A binding site that mixes greasy side chains, exposed backbone and charges of both signs poses a problem of compromise. A binder must cover the nonpolar surface without stranding polar groups, and a charge that complements one target residue may repel its neighbor. Such a site, on a bacterial GAF domain-containing protein, was the target for the nanobody described here. All structures and effects on binding were computed, and none was measured.

Target sequence: MHINPERSDRPDYDLLVRQVTSVLEGERDLTANASQFSALVYDTLSSLNWAGFYFTVPSKKGEGQDLLVGPFQGKPACARIPFGRGVCGTTAVKRETIVVPDVHAFPGHIACDSASASEIVIPVIKDDKLIGVFDIDSPKPDRFSEEDRAGLEAMLAAFIAATDF

Starting nanobody: QVQLVESGGGLVQAGGSLRLSCAASRSDFSFIVMGWYRQAPGKQRELVADIFRGGWIRYADSVKGRFTIARDNAKNTAYLQMNSLKPEDTAVYYCNAILDDDSATLLWGQGTQVTVSS

Folding the sequences together gives this model.
Amino acid sequence: MHINPERSDRPDYDLLVRQVTSVLEGERDLTANASQFSALVYDTLSSLNWAGFYFTVPSKKGEGQDLLVGPFQGKPACARIPFGRGVCGTTAVKRETIVVPDVHAFPGHIACDSASASEIVIPVIKDDKLIGVFDIDSPKPDRFSEEDRAGLEAMLAAFIAATDF
Amino acid sequence: QVQLVESGGGLVQAGGSLRLSCAASRSDFSFIVMGWYRQAPGKQRELVADIFRGGWIRYADSVKGRFTIARDNAKNTAYLQMNSLKPEDTAVYYCNAILDDDSATLLWGQGTQVTVSS
Repeated sequence: MHINPERSDRPDYDLLVRQVTSVLEGERDLTANASQFSALVYDTLSSLNWAGFYFTVPSKKGEGQDLLVGPFQGKPACARIPFGRGVCGTTAVKRETIVVPDVHAFPGHIACDSASASEIVIPVIKDDKLIGVFDIDSPKPDRFSEEDRAGLEAMLAAFIAATDF
Repeated sequence: QVQLVESGGGLVQAGGSLRLSCAASRSDFSFIVMGWYRQAPGKQRELVADIFRGGWIRYADSVKGRFTIARDNAKNTAYLQMNSLKPEDTAVYYCNAILDDDSATLLWGQGTQVTVSS
């Protein structure tokens, strides 16, 4: 008998996109949907140690913007990351997904969890506005393939479509 | 105001090489990352390569093994060595960079045309 696995090295991203749409149907609240999305990603992909959102807020130190931690799964993380710093902060400025096969080689990596070895960060953009980023960490190096990037971007697009910002 | 100026574009036969340069107009700034993007007619702008101050590099899959990015931090300059050029590499190539300032300002150059003839 095969137990239905909740985590996979080779996820079926077409199915997962449909699952995001179904899980989020009927609710449009950002906090609720970001919490459910983070949990779904964390539950369905193998070898993750963190999955969660950071949201764009004004900088504490003056001009500019910061990323402030939102709903997530995993251990406590950095609460605030300035734009341009770390993988998350660079993603916010570039507005494109960054895949890091080895976080220890990334200059200015913010080591919020020393167990992380690889990372993918996807910008959350609605109507040309940067809402924040979705950050996923793994203790395995080179965890995130091109297929993972495309699949996760598609899942995030379903979350964005279902959510009011 | 800091401006990025690309140079080194031109016409080259397939299989040839070109080296692009992207220089900042001032030397009193530091950049977190410098990179190259390209845009072919009728297509969206796409990443070619990024290089961070500490030497971390990423490449688009379509150019891996053929293109090499480097930077000279003392000159605030990035270089893109393009080898084994194909007609599909024909595009306007844009430099960009993120300033190491409080706002993490993103700068774009004006672009330089690269044309690869078959």

At the outset, the binder's F52 and W56 lay against target F106 and P107, while its D50, R58 and D100 formed salt bridges with target K94, E96 and R85, respectively. Each step made one or more swaps in the working design, the best binder found up to that point.

## Step 1: F52W

The binder's F52, in CDR2, rested against target T90, F106 and P107. Swapping it for tryptophan gave a binder predicted to be tighter than the starting one. W52 kept those partners and also reached target I98, suggesting that the larger ring covered more of the nonpolar patch. Although binder R58 lost a hydrogen bond to the backbone of target T97, F52W entered the working design.

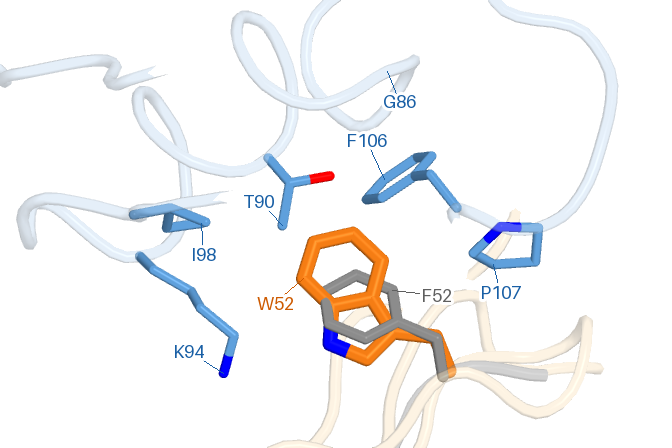
F52W, with the old side chain in gray, the new one in orange and target residues, including T90, I98, F106 and P107, in blue. Here and below, any dashes link polar atoms that lie close in one sampled model; the text follows the consensus of the predictions, so the two can differ.

## Step 2: R58M

Also in CDR2, R58 paired with target E96 while lying near the like charge of target K94. Its swap to methionine amounted to a large downgrade in predicted binding. M58 leaned on target I98, but nonpolar contact apparently could not replace the salt bridge. Arginine stayed.

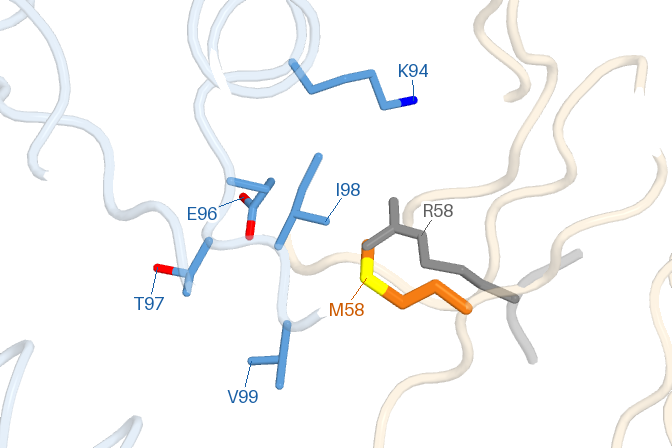
R58M beside target K94, E96 and I98.

## Step 3: R58I and S103D

Isoleucine replaced R58, the partner of target E96, and aspartate replaced S103, a CDR3 residue that grazed target G64. With both swaps, the binder was predicted to hold the target much less tightly, and the pair was dropped. No reliable pose emerged, so loss of the salt bridge was only a plausible explanation.

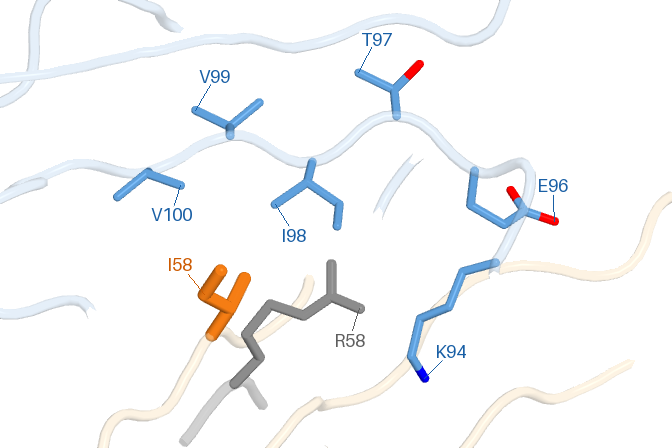
R58I with target K94, E96, I98 and V100.

## Step 4: I32L, S103D and A104G

In CDR1, I32 touched target G84; in CDR3, S103 grazed target G64 and A104 lay against target F83. If tested, the triple swap would be expected to come out ahead of the working design, and it was carried forward.

L32 now met target R85 as well as G84, D103 hydrogen-bonded to the backbone of target G64, and G104 only brushed target F83, G84 and V93. A carboxylate suits exposed backbone amides, and glycine may have helped the loop present it, but no swap could be credited alone.

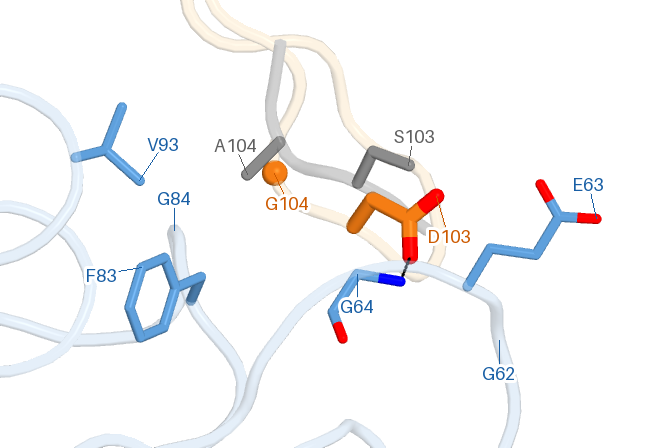
S103D and A104G near target G62, E63, G64 and F83.

## Step 5: L32P, V33S and D100Y

The binder's L32 lay against target G84 and R85, V33 skimmed target T90 and K94, and D100 paired with target R85. Relative to the working design, these swaps sharply lowered computed affinity, and they were discarded. The variant could not be placed with confidence. Tyrosine removed a complementary charge and proline may have distorted CDR1, though neither cause was established.

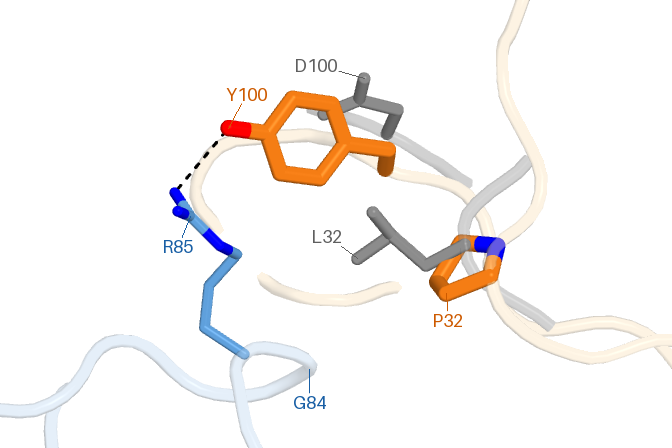
L32P and D100Y beside target G84 and R85.

## Step 6: L32G, D50G and D102E

Glycines replaced L32, which covered target G84 and R85, and D50, which bridged to target K94. Glutamate replaced D102, in light contact with target K61. The result was a binder predicted to be far looser, so the working design stood. Its pose was uncertain, but removing both a packing side chain and a salt bridge could reasonably explain the loss.

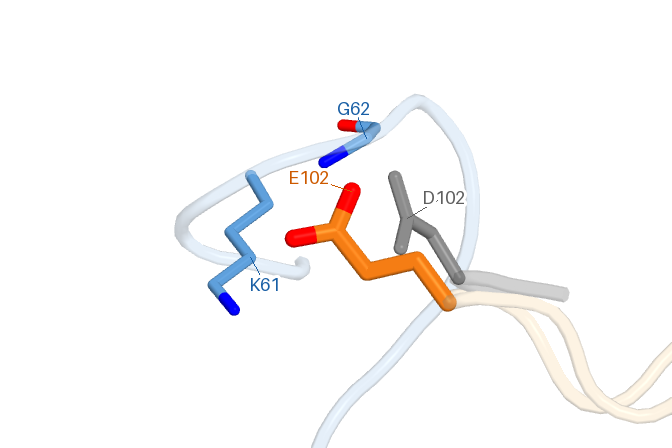
D102E near target K61 and G62, with the variant laid onto the earlier design's pose.

## Step 7: L32N

Here L32 alone was swapped, at its contact with target G84 and R85. Asparagine counted as a downgrade to modelled binding and was not kept. N32 hydrogen-bonded to the backbone of target G84 but lost the leucine's packing. An amide must give up water to make such a bond, so nonpolar contact was probably worth more here.

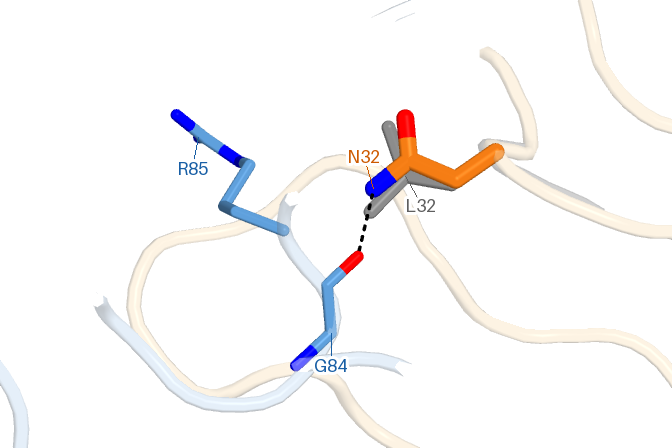
L32N against target G84 and R85.

## Step 8: L32F, I98V and D100F

The binder's L32 and D100 both engaged target R85, by packing and by charge, while its own I98, in CDR3, rested on target V93 and K94. With these swaps, the modelled binder appeared to bind far less tightly, and none was retained.

F32 shifted to target G86 and F106, V98 kept the isoleucine's partners, and F100 lay against target R85 without balancing its charge. The missing salt bridge was a likely contributor, although its effect was not isolated.

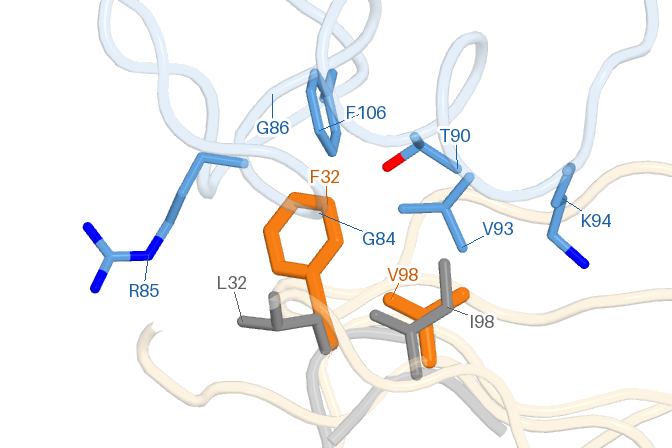
I98V and L32F among target G84, R85, G86, V93, K94 and F106.

## Step 9: D28S and R53E

D28, in CDR1, had no persistent contact with the target, whereas R53, in CDR2, sat near the positive charge of target R85. In a test, this pair of swaps would be expected to outperform the working design, and both were adopted.

S28 still made no lasting contact, and E53 merely brushed target G108. Relief of repulsion seemed the likeliest reason, since no new salt bridge appeared, but a contribution from D28S could not be excluded.

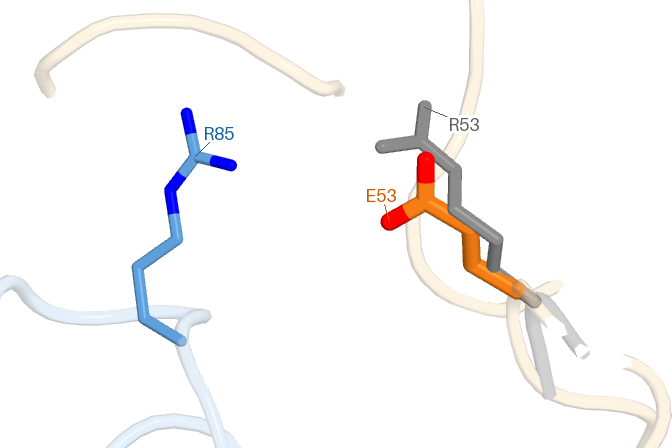
R53E shown with target R85.

## Step 10: R58Y and G104D

By now the binder's R58 touched target I98 as well as pairing with E96, and G104 skimmed target F83, G84 and V93. Swapping both greatly lowered predicted affinity, and the variant was set aside. There was no trustworthy pose to inspect. Tyrosine could not supply the arginine's charge, and aspartate may have fitted poorly beside a largely nonpolar surface.

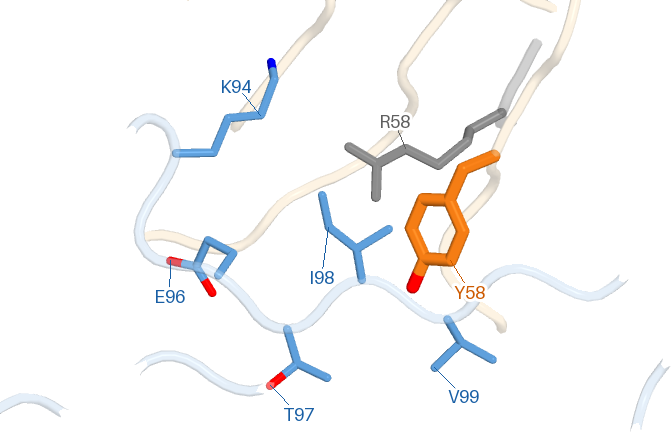
R58Y near target K94, E96 and I98.

## Step 11: V33I, W52F and D102Q

The binder's V33 lightly touched target T90 and K94, W52 covered target V87, T90, I98 and F106, and D102 lay against target K61. The swaps yielded a binder computed to be much looser, and they were rejected.

I33 settled against target T90, but F52 retained only that threonine as a partner, and Q102 scarcely reached target K61. Binder D103 also lost contact with target G62 and E63. The smaller ring probably contributed, in keeping with step 1.

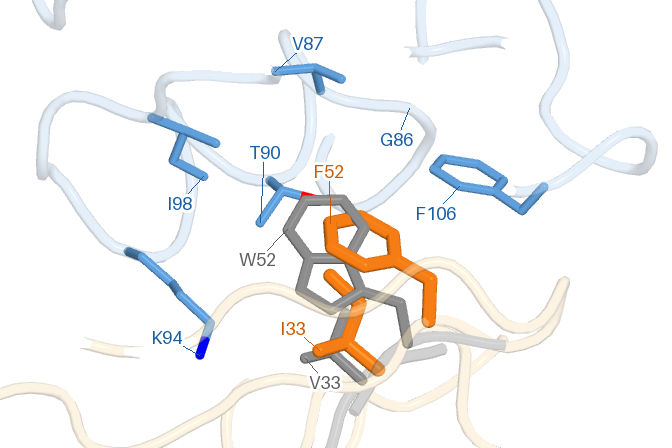
W52F and V33I among target V87, T90, K94, I98 and F106.

## Step 12: W52Y

Tyrosine was tried in place of W52, which spanned target V87, T90, I98 and F106. This was a predicted downgrade to binding, and tryptophan remained. Y52 touched target T90, F106 and P107, as the original phenylalanine had, and missed V87 and I98. The patch seemed to reward the breadth of an indole over a single aromatic ring.

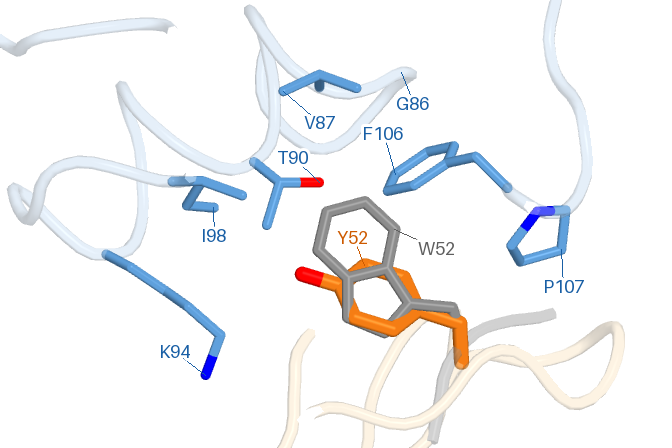
W52Y with target V87, T90, I98, F106 and P107.

## Step 13: L32F, G54A and D103F

The binder's L32 met target G84 and R85, and G54 grazed target P107. Its D103 touched target G62 and hydrogen-bonded to the backbone of target E63 and G64. With all three swapped, the binder was predicted to bind far more weakly, and the working design was unchanged.

F32 kept the leucine's partners and A54 only brushed target F106 and P107. F103 rested on target E63 without the hydrogen bonds, making their loss the most evident candidate cause.

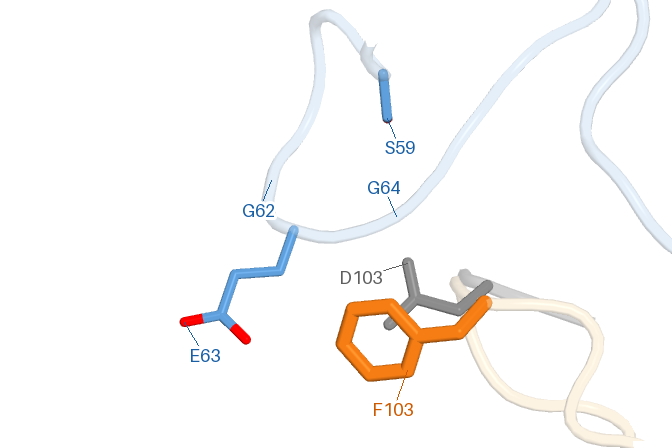
D103F beside target S59, G62, E63 and G64.

## Step 14: D101E

D101, in CDR3, made only glancing contact with target R85. If tested, the glutamate variant would be expected to fall behind the working design, so it was not kept. E101 found no stable partner, while binder D102 lost target K61 and binder D103 lost target G62 and E63. With charge unchanged, the longer side chain may have acted by shifting the loop.

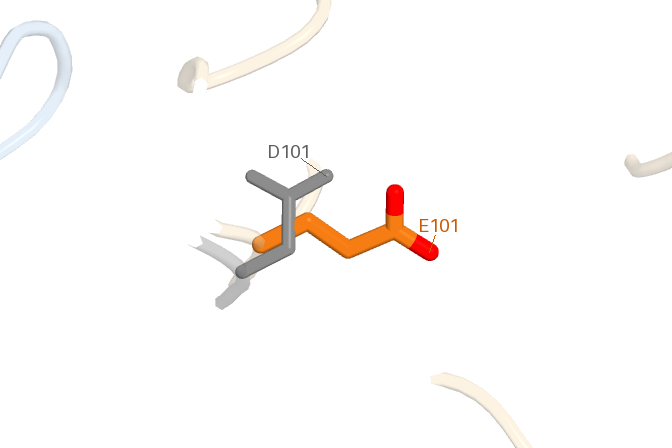
D101E, with no target residue close enough to be drawn.

## Step 15: D50G, I98V and D103S

The binder's D50 paired with target K94, its I98 covered target V93 and K94, and D103 held the backbone of target E63 and G64. Against the working design, the three swaps lowered modelled affinity steeply and were abandoned. No dependable pose was found. Removing two engaged carboxylates was a plausible cause, but the cost could not be apportioned.

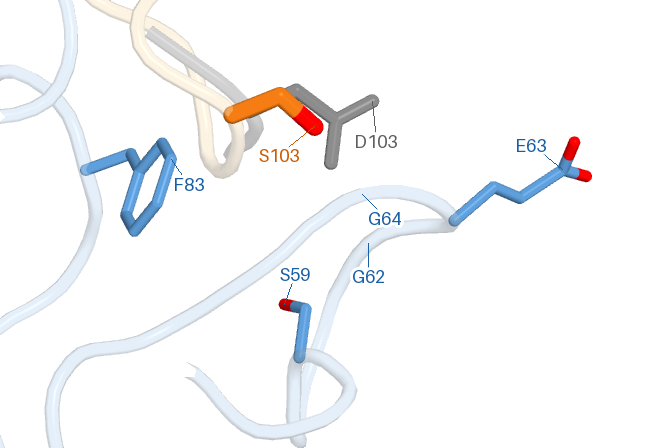
D103S near target G62, E63 and G64, with the variant laid onto the earlier design's pose.

## Step 16: G54D and W56P

In CDR2, G54 skimmed target P107, and W56 lay across target I98, V100 and F106. The double swap produced a binder predicted to be far looser, and it was discarded.

D54 touched target P107 and hydrogen-bonded to the backbone of target G108. P56 met target F106 and P107 but no longer reached I98 or V100. The lost nonpolar coverage, perhaps with strain from proline, probably outweighed the new bond.

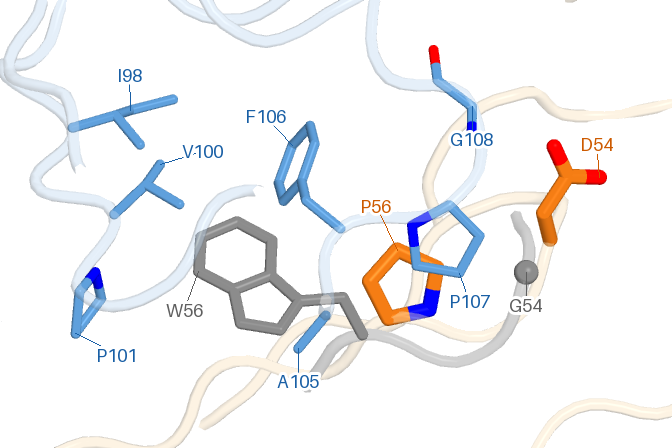
W56P and G54D among target I98, V100, F106, P107 and G108.

## Step 17: L32R, W52N and D103E

The binder's L32 adjoined target G84 and R85, W52 covered the patch around target V87 and I98, and D103 engaged target G62 through G64. Together the swaps were a severe downgrade to computed binding, and none was carried forward.

R32 gained a hydrogen bond to the backbone of target F83 but brought positive charge near target R85. N52 touched only target P107, and E103 met target G64 without hydrogen bonding. Any of these changes could have contributed.

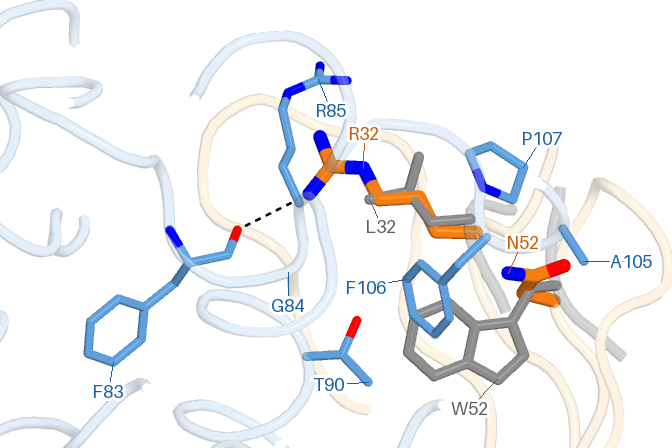
W52N and L32R with target F83, G84, R85, T90, F106 and P107.

## Step 18: R58I

Isoleucine was now tried alone in place of R58, which paired with target E96 and touched target I98. With this swap, the modelled binder appeared to bind much less tightly, so arginine was retained. I58 reached target V100, but the salt bridge was gone and binder W52 lost target V87 and I98. As with methionine, a nonpolar side chain seemed a poor substitute for the charge.

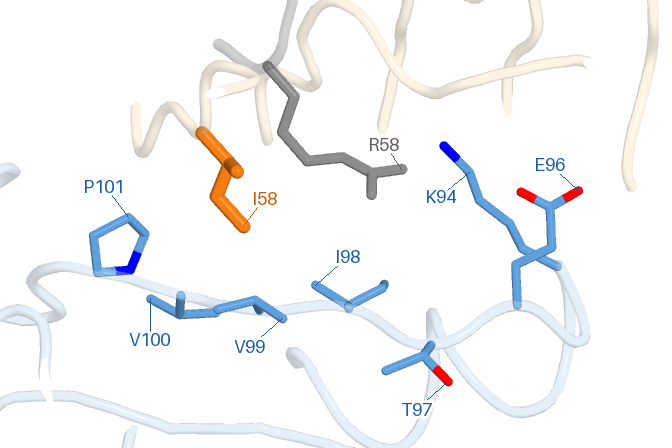
R58I beside target K94, E96, I98 and V100.

## The resulting design

The best design overall was the one reached in step 9, carrying D28S, I32L, F52W, R53E, S103D and A104G. It was predicted to bind far better than the starting nanobody, and its interface was modelled with confidence.

Final sequence: QVQLVESGGGLVQAGGSLRLSCAASRSSFSFLVMGWYRQAPGKQRELVADIWEGGWIRYADSVKGRFTIARDNAKNTAYLQMNSLKPEDTAVYYCNAILDDDDGTLLWGQGTQVTVSS

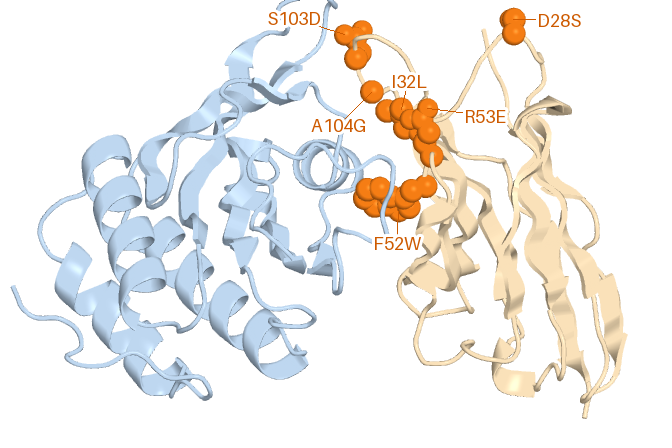
The whole final complex, with the target in pale blue, the binder in pale orange and side chains that differ from the start as orange spheres.

## What the target asked of a binder

The predictions favored broad aromatic side chains over the target's nonpolar patch, with binder W52 and W56 together covering target V87, T90, I98, V100 and F106. Aliphatic residues supplied further packing: binder L32 against target G84 and R85, and binder I98 and L106 against target V93.

Around this packing, they favored matched charges: arginine at binder position 58 for target E96, and aspartates at 50 and 100 for target K94 and R85. The binder's framework Y37 hydrogen-bonded to target K94 and E96, its D102 met target K61, and its D103, next to a glycine, held the backbone of target E63 and G64. Single swaps supported binder L32, W52, R58 and D101 directly; the other preferences rested on combined swaps or modelled contacts alone.

The predictions argued against uncharged replacements for the salt-bridging residues, smaller side chains in place of the tryptophans, positive charge near target R85, and lengthening the CDR3 aspartates. They also discouraged giving up established packing for a new hydrogen bond.